# Stepwise mutation of a minibinder against 1-phosphofructokinase

The target was 1-phosphofructokinase from Bacillota, a sugar kinase that phosphorylates fructose 1-phosphate; the sequence used may represent a single domain. The site comprised the target's N-terminal β-strand, an adjacent helix and nearby loops. All structures, and all gains, losses and neutral effects described here, were computational estimates rather than measurements.

Target sequence: MIYSVTLNPSIDYVIELPELELGAVNRLTHAVKLPGGKGINVSRILQTLGLPTTAWGFLGGFTGTFIQDRLDAIDMPCDFTKTAGDTRINVKLKAASETELNASGPTIDAAEIAALQKQIRQT

Starting 66-residue minibinder: MSEEDYYLYRNEDGKRFWRAYKDPDGDSLVLIPDRKTDDEEIVEILKKIREEFGGEDVFFIDDEED

In the starting model, the binder's fourth strand paired with target residues M1 to L7, while its first helix lay against the target helix bearing K38, V42 and I45. Each step was made from, and compared with, the best design up to that point, termed the parent sequence. Mutations always refer to the binder.

## Step 1: V58L

V58L was predicted to impair binding and was discarded. Binder V58, in the fourth strand, had formed backbone hydrogen bonds with target M1 and Y3. Leucine can make the same bonds, yet the variant could not be placed confidently on the target, and the contacts offered no clear explanation.

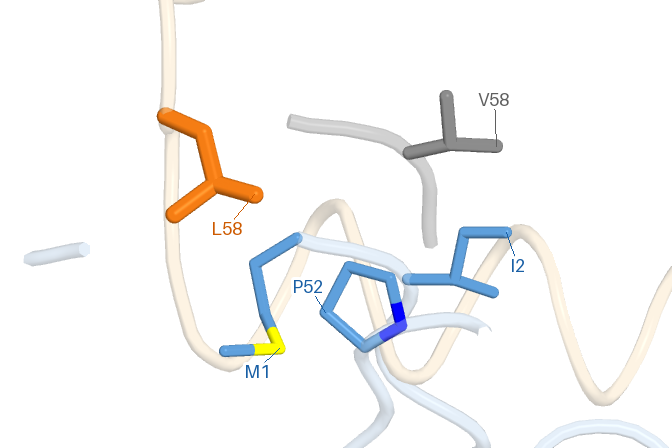
V58L laid onto the parent's pose near target M1, I2 and P52, with the old side chain in gray, the new one in orange and target residues in blue. Dashes in these pictures mark polar contacts in a single prediction; the text follows the consensus of the predictions, so the two can differ.

## Step 2: F60Y and D62Y

The F60Y/D62Y variant was inferior by the score and was not retained. Both positions belonged to the paired strand. Binder F60 had packed against target S4, K38, G39 and V42, while binder D62 had hydrogen-bonded to the backbone of target K38 and G39. No reliable pose emerged for the variant. An added hydroxyl at 60 or a bulky ring replacing the carboxylate at 62 could have been responsible.

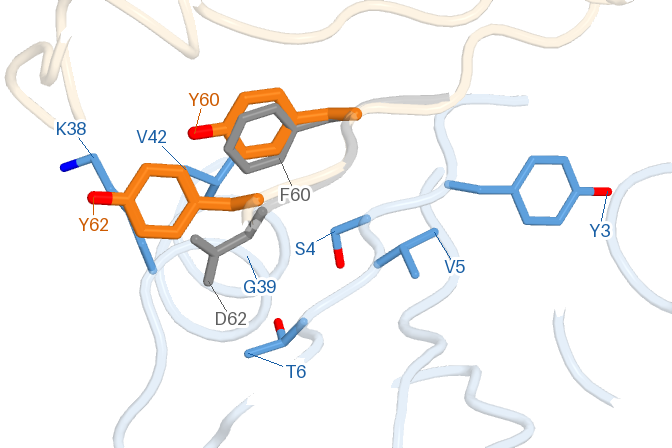
F60Y and D62Y with target Y3 to T6, K38, G39 and V42.

## Step 3: D66N

D66N gave a poorer predicted binder, so the parent sequence stood. The binder's C-terminal aspartate had formed a salt bridge with target R88. Asparagine is similar in size but uncharged, and the loss of that attraction may explain why the modelled placement became uncertain.

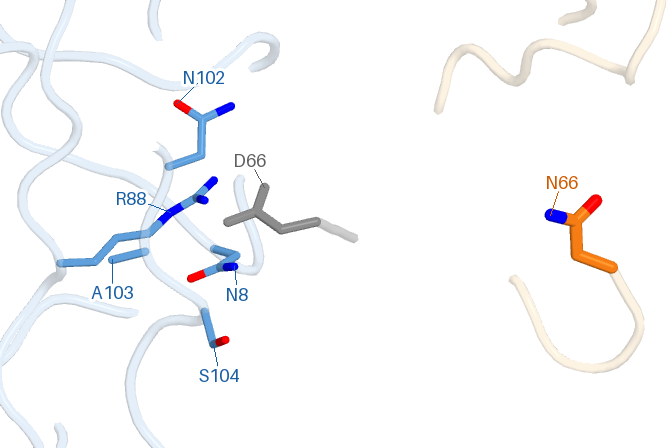
D66N laid onto the parent's pose near target N8, R88 and N102.

## Step 4: L46F

L46F was computed to be unfavorable and was dropped. Binder L46, in the first helix, had rested against target I2. With phenylalanine, no dependable complex was obtained. The replacement was still hydrophobic, suggesting that the larger, rigid ring fitted this space poorly.

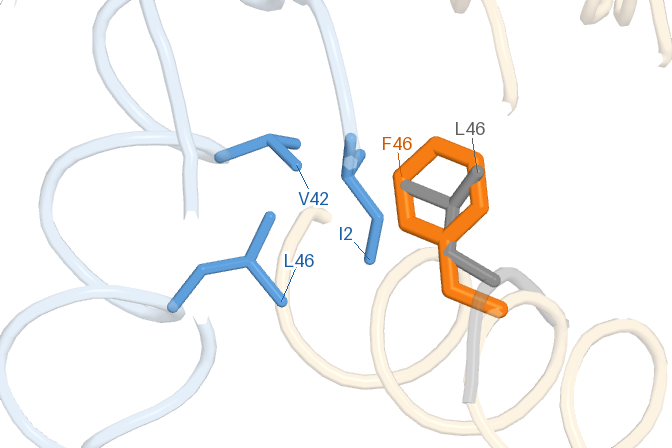
L46F with target I2, V42 and L46.

## Step 5: F60H

F60H was inferior by the score and was set aside. Binder F60 had filled the space between the target's strand and helix, touching G39 and V42 among others. Histidine kept a ring but made it smaller and more polar, which may have suited this surface less well. The resulting pose was too uncertain to interpret.

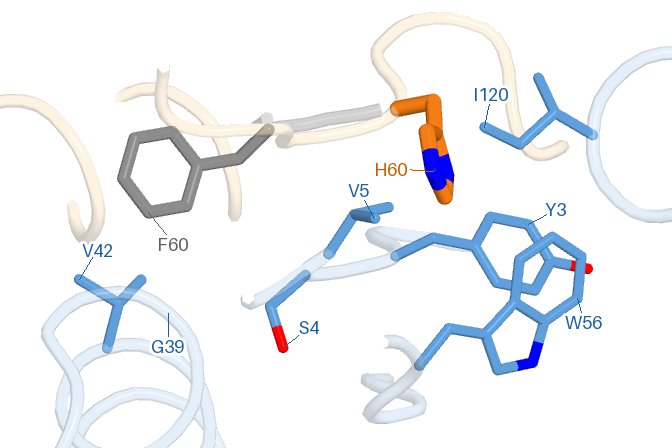
F60H laid onto the parent's pose near target Y3, S4, V5, G39 and V42.

## Step 6: K47R and I61L

Together, K47R and I61L were predicted to impair binding, and neither was kept. Binder K47, in the first helix, had contacted target L51, and binder I61, in the paired strand, had packed against target V5 and L7. Although both substitutions were conservative, the model no longer settled on a credible arrangement. Leucine lacks the β-branching that favors strands, but its effect could not be separated from that of the arginine.

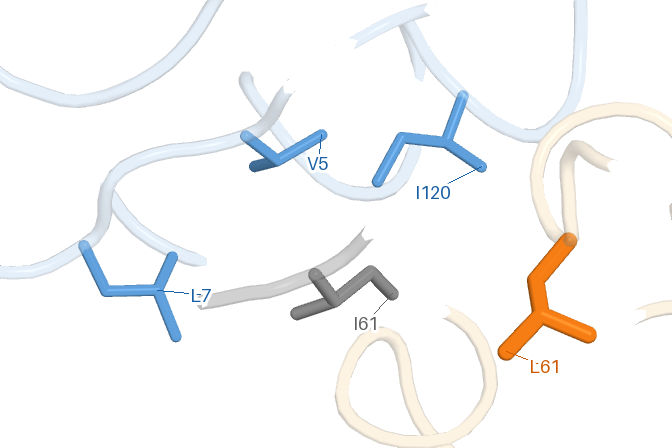
I61L laid onto the parent's pose near target V5, L7 and I120.

## Step 7: F59N

F59N produced a poorer predicted binder and was rejected. From the paired strand, binder F59 had reached a largely hydrophobic patch formed by target Y3, W56, I120 and T123. A small polar amide would cover little of this patch, a plausible reason why the variant lacked a well-defined pose.

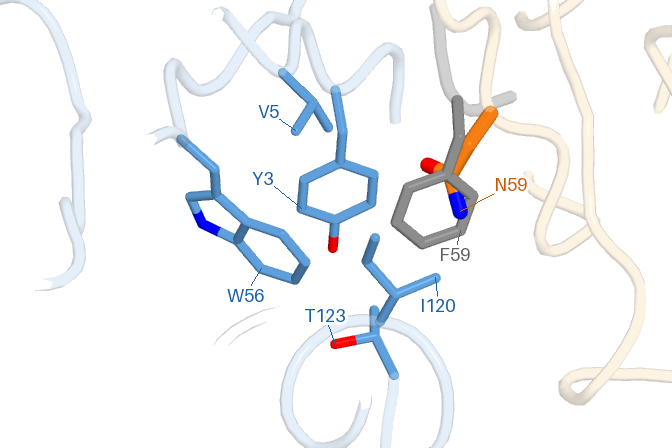
F59N laid onto the parent's pose near target Y3, V5, W56, I120 and T123.

## Step 8: F60W and D66N

The combination of F60W and D66N was computed to be unfavorable, leaving the parent sequence unchanged. It enlarged the ring beside target G39 and V42 and removed the charge that had paired with target R88. The binder's position could not be established. Because D66N had already been unfavorable alone, this step said little about tryptophan itself.

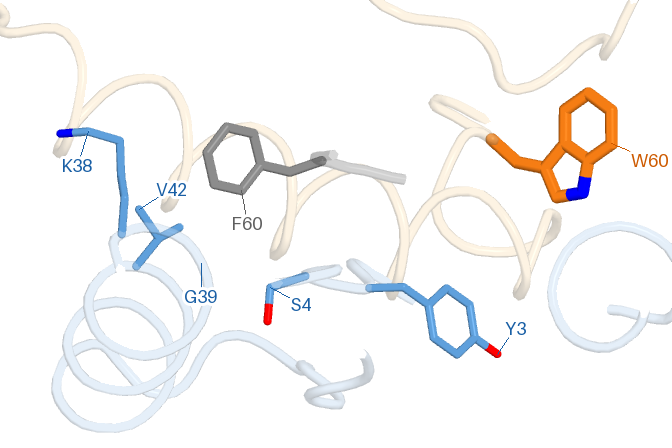
F60W with target Y3, S4, K38, G39 and V42.

## Step 9: T37A and D39P

The T37A/D39P variant was superior by the score and became the parent sequence. Binder position 37, in the loop before the first helix, kept its backbone hydrogen bond to target K38. Binder D39 had formed a salt bridge with target K38 and a hydrogen bond with target N41; proline instead packed against N41. Elsewhere, binder E64 gained a salt bridge with target K38, and binder D62 gained packing against target G39.

Proline is often well accommodated at the start of a helix and may have steadied this one, while another acid took over the lysine. Neither mutation was tested alone, so the gain belonged to the pair.

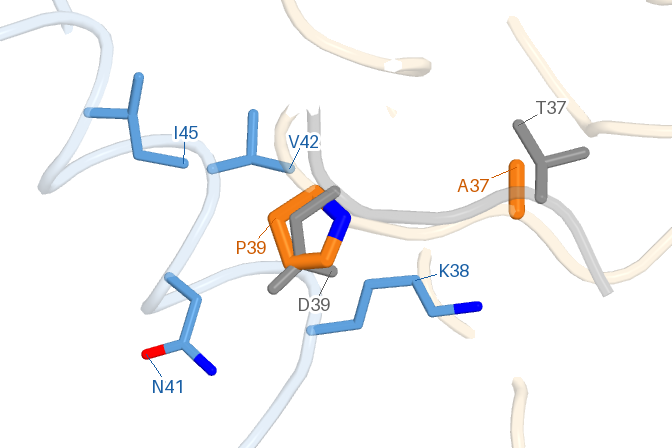
T37A and D39P with target K38, N41, V42 and I45.

## Step 10: I42T and V58L

I42T with V58L was predicted to impair binding severely and was not adopted. Binder I42, in the first helix, had packed against target K38 and V42, and binder V58 had paired with target M1 and Y3. The variant yielded no trustworthy pose. Threonine is smaller, more polar and less suited to helices than isoleucine, which could have loosened the packing, although the leucine may also have contributed.

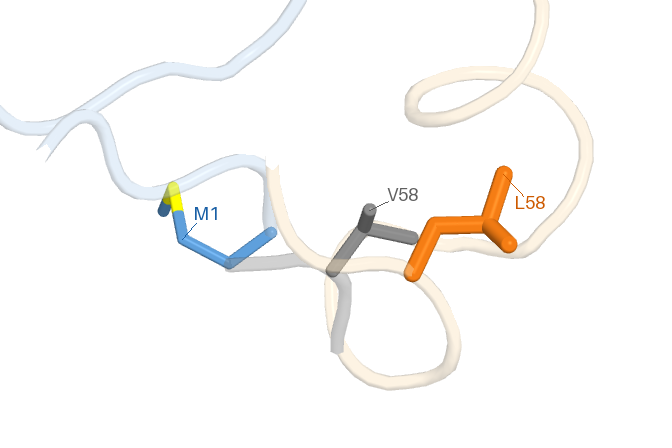
V58L laid onto the parent's pose near target M1.

## Step 11: D57N

D57N gave a better predicted binder and was carried forward. Binder D57, at the start of the paired strand, had hydrogen-bonded to the backbone of target M1 and packed against target Y3. Asparagine kept the Y3 contact but bonded to the backbone of target T123, while binder E56 gained backbone pairing with target M1. Unlike a carboxylate, an amide can donate hydrogen bonds, and this may have helped the strand end settle between the target's termini.

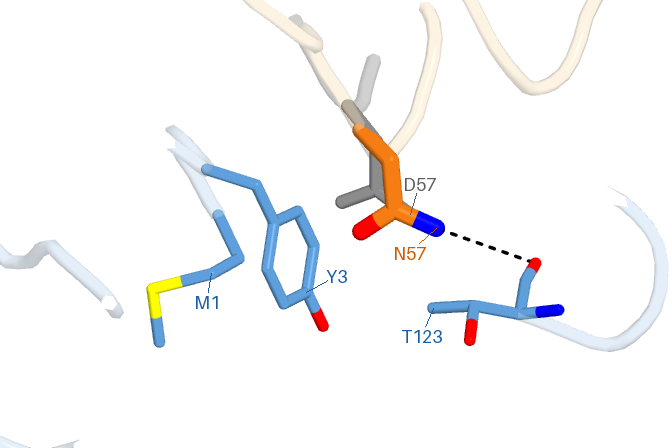
D57N with target M1, Y3 and T123.

## Step 12: D34E and E64Q

D34E and E64Q were jointly computed to be favorable, and both entered the parent sequence. Binder position 34, in a loop, made no persistent target contact before or after. At binder loop position 64, packing and a salt bridge with target K38 gave way to a hydrogen bond. Binder D66 regained its salt bridge with target R88, while binder L46 lost contact with target I2. Removing one charge from the acidic tail may have let it lie more favorably, but the two mutations were not separated.

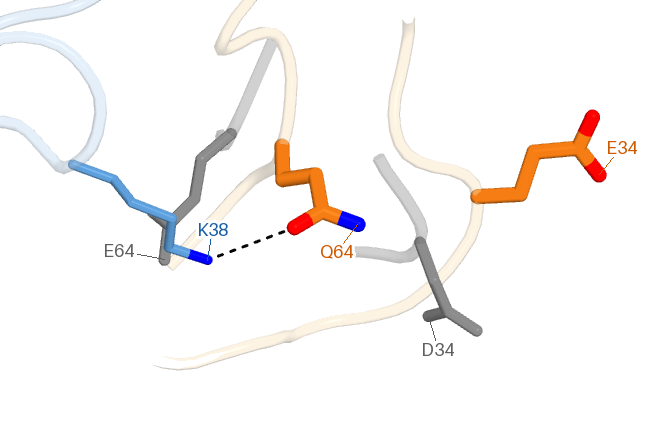
D34E and E64Q with target K38.

## Step 13: V58L

In this background, V58L was essentially neutral by the score and was not retained. Leucine preserved the backbone bonds to target M1 and Y3 and added packing against target I2, without a net predicted benefit. The contrast with step 1 suggested that tolerance of leucine depended on the rest of the binder.

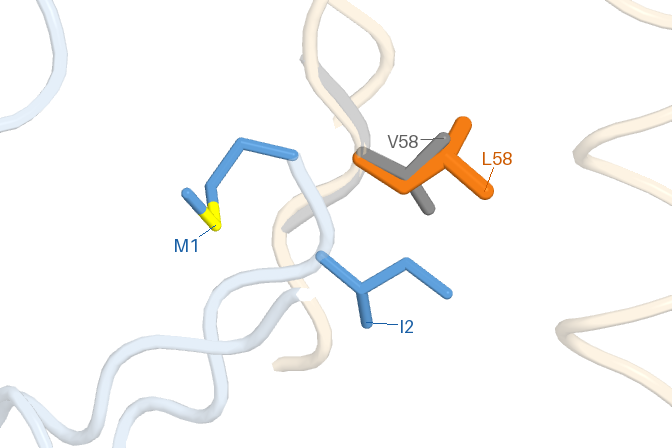
V58L with target M1 and I2.

## Step 14: V58A and D66P

The V58A/D66P variant was a much poorer predicted binder and was discarded. Binder V58 had paired with target M1 and Y3. Binder D66 had formed a salt bridge with target R88, a hydrogen bond with target N90, and both a backbone hydrogen bond and packing with target N102. No convincing complex remained. Alanine favors strands less than valine, and proline has neither an acidic side chain nor a backbone NH, so either change could have contributed.

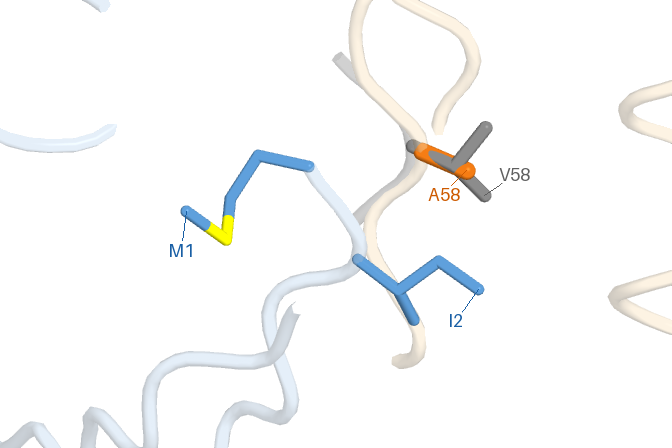
V58A with target M1 and I2.

## Step 15: W18F

W18F was predicted to improve binding and joined the parent sequence. Position 18 lay in the binder's second strand, and neither ring contacted the target consistently. The interface therefore did not explain the gain, which may have arisen within the binder's own fold.

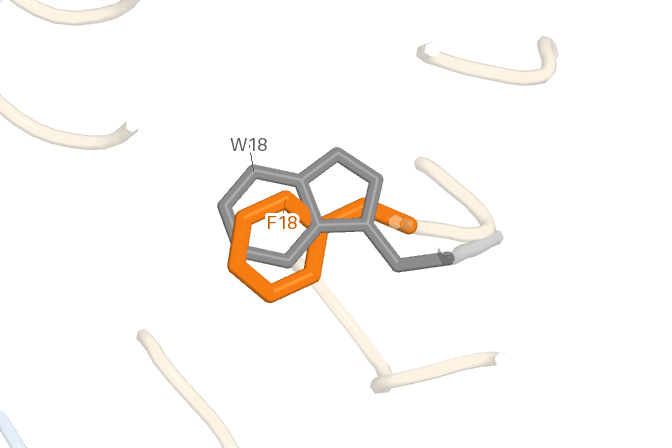
W18F, with no target residue close enough to be drawn.

## Step 16: V58L

V58L left predicted binding about unchanged, and valine was kept. As in step 13, leucine maintained the pairing with target M1 and Y3 and also reached target I2. An added hydrophobic contact was thus not sufficient to improve the design.

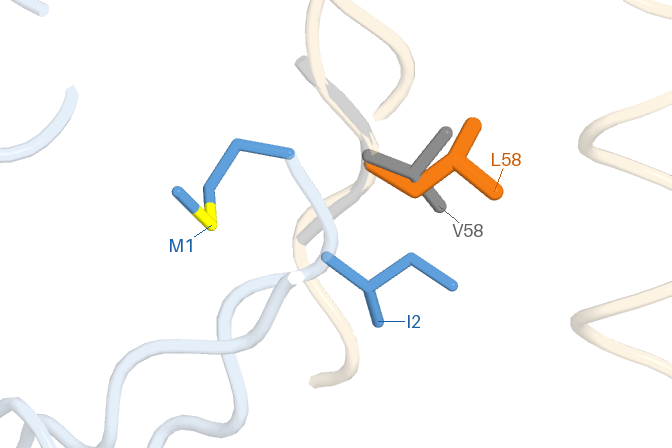
V58L with target M1 and I2.

## Final design and preferences of the target

The best design, obtained in step 15, carried W18F, D34E, T37A, D39P, D57N and E64Q. It was far superior to the starting design by the score, and its interface was predicted with confidence.

Final sequence: MSEEDYYLYRNEDGKRFFRAYKDPDGDSLVLIPERKADPEEIVEILKKIREEFGGENVFFIDDQED

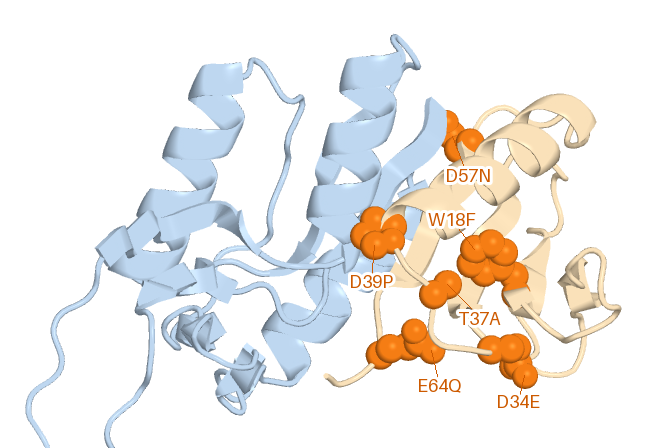
The final complex, with the target in pale blue, the binder in pale orange and side chains that differ from the start as orange spheres.

The predictions favored a binder strand paired with target M1, Y3, V5 and L7 through the backbones of binder positions 56, 58, 60 and 62. Along it, they favored a neutral amide at 57, phenylalanine at 59 against target Y3, W56 and I120, and phenylalanine at 60 against target G39 and V42. Valine sufficed at 58, where leucine was at best neutral. The hydrophobic I61 covered target V5 and L7, and the carboxylate of D62 engaged the backbone of target K38 and G39.

On the binder's helix, the favored design placed aliphatic I42 and V43 against the target helix around V42, with P39 against target N41 and A37 in the preceding loop. In the tail, an acid was preferred at 66, facing target R88, whereas salt bridges to target K38 from positions 39 and 64 were dispensable. Away from the interface, phenylalanine was preferred to tryptophan at 18.

The single mutations argued against asparagine at 59, histidine at 60, phenylalanine at 46 and loss of the side-chain charge at 66. I42T, K47R, V58A, F60Y, F60W, I61L, D62Y and D66P appeared only in unfavorable pairs, so the predictions supported avoiding them less firmly.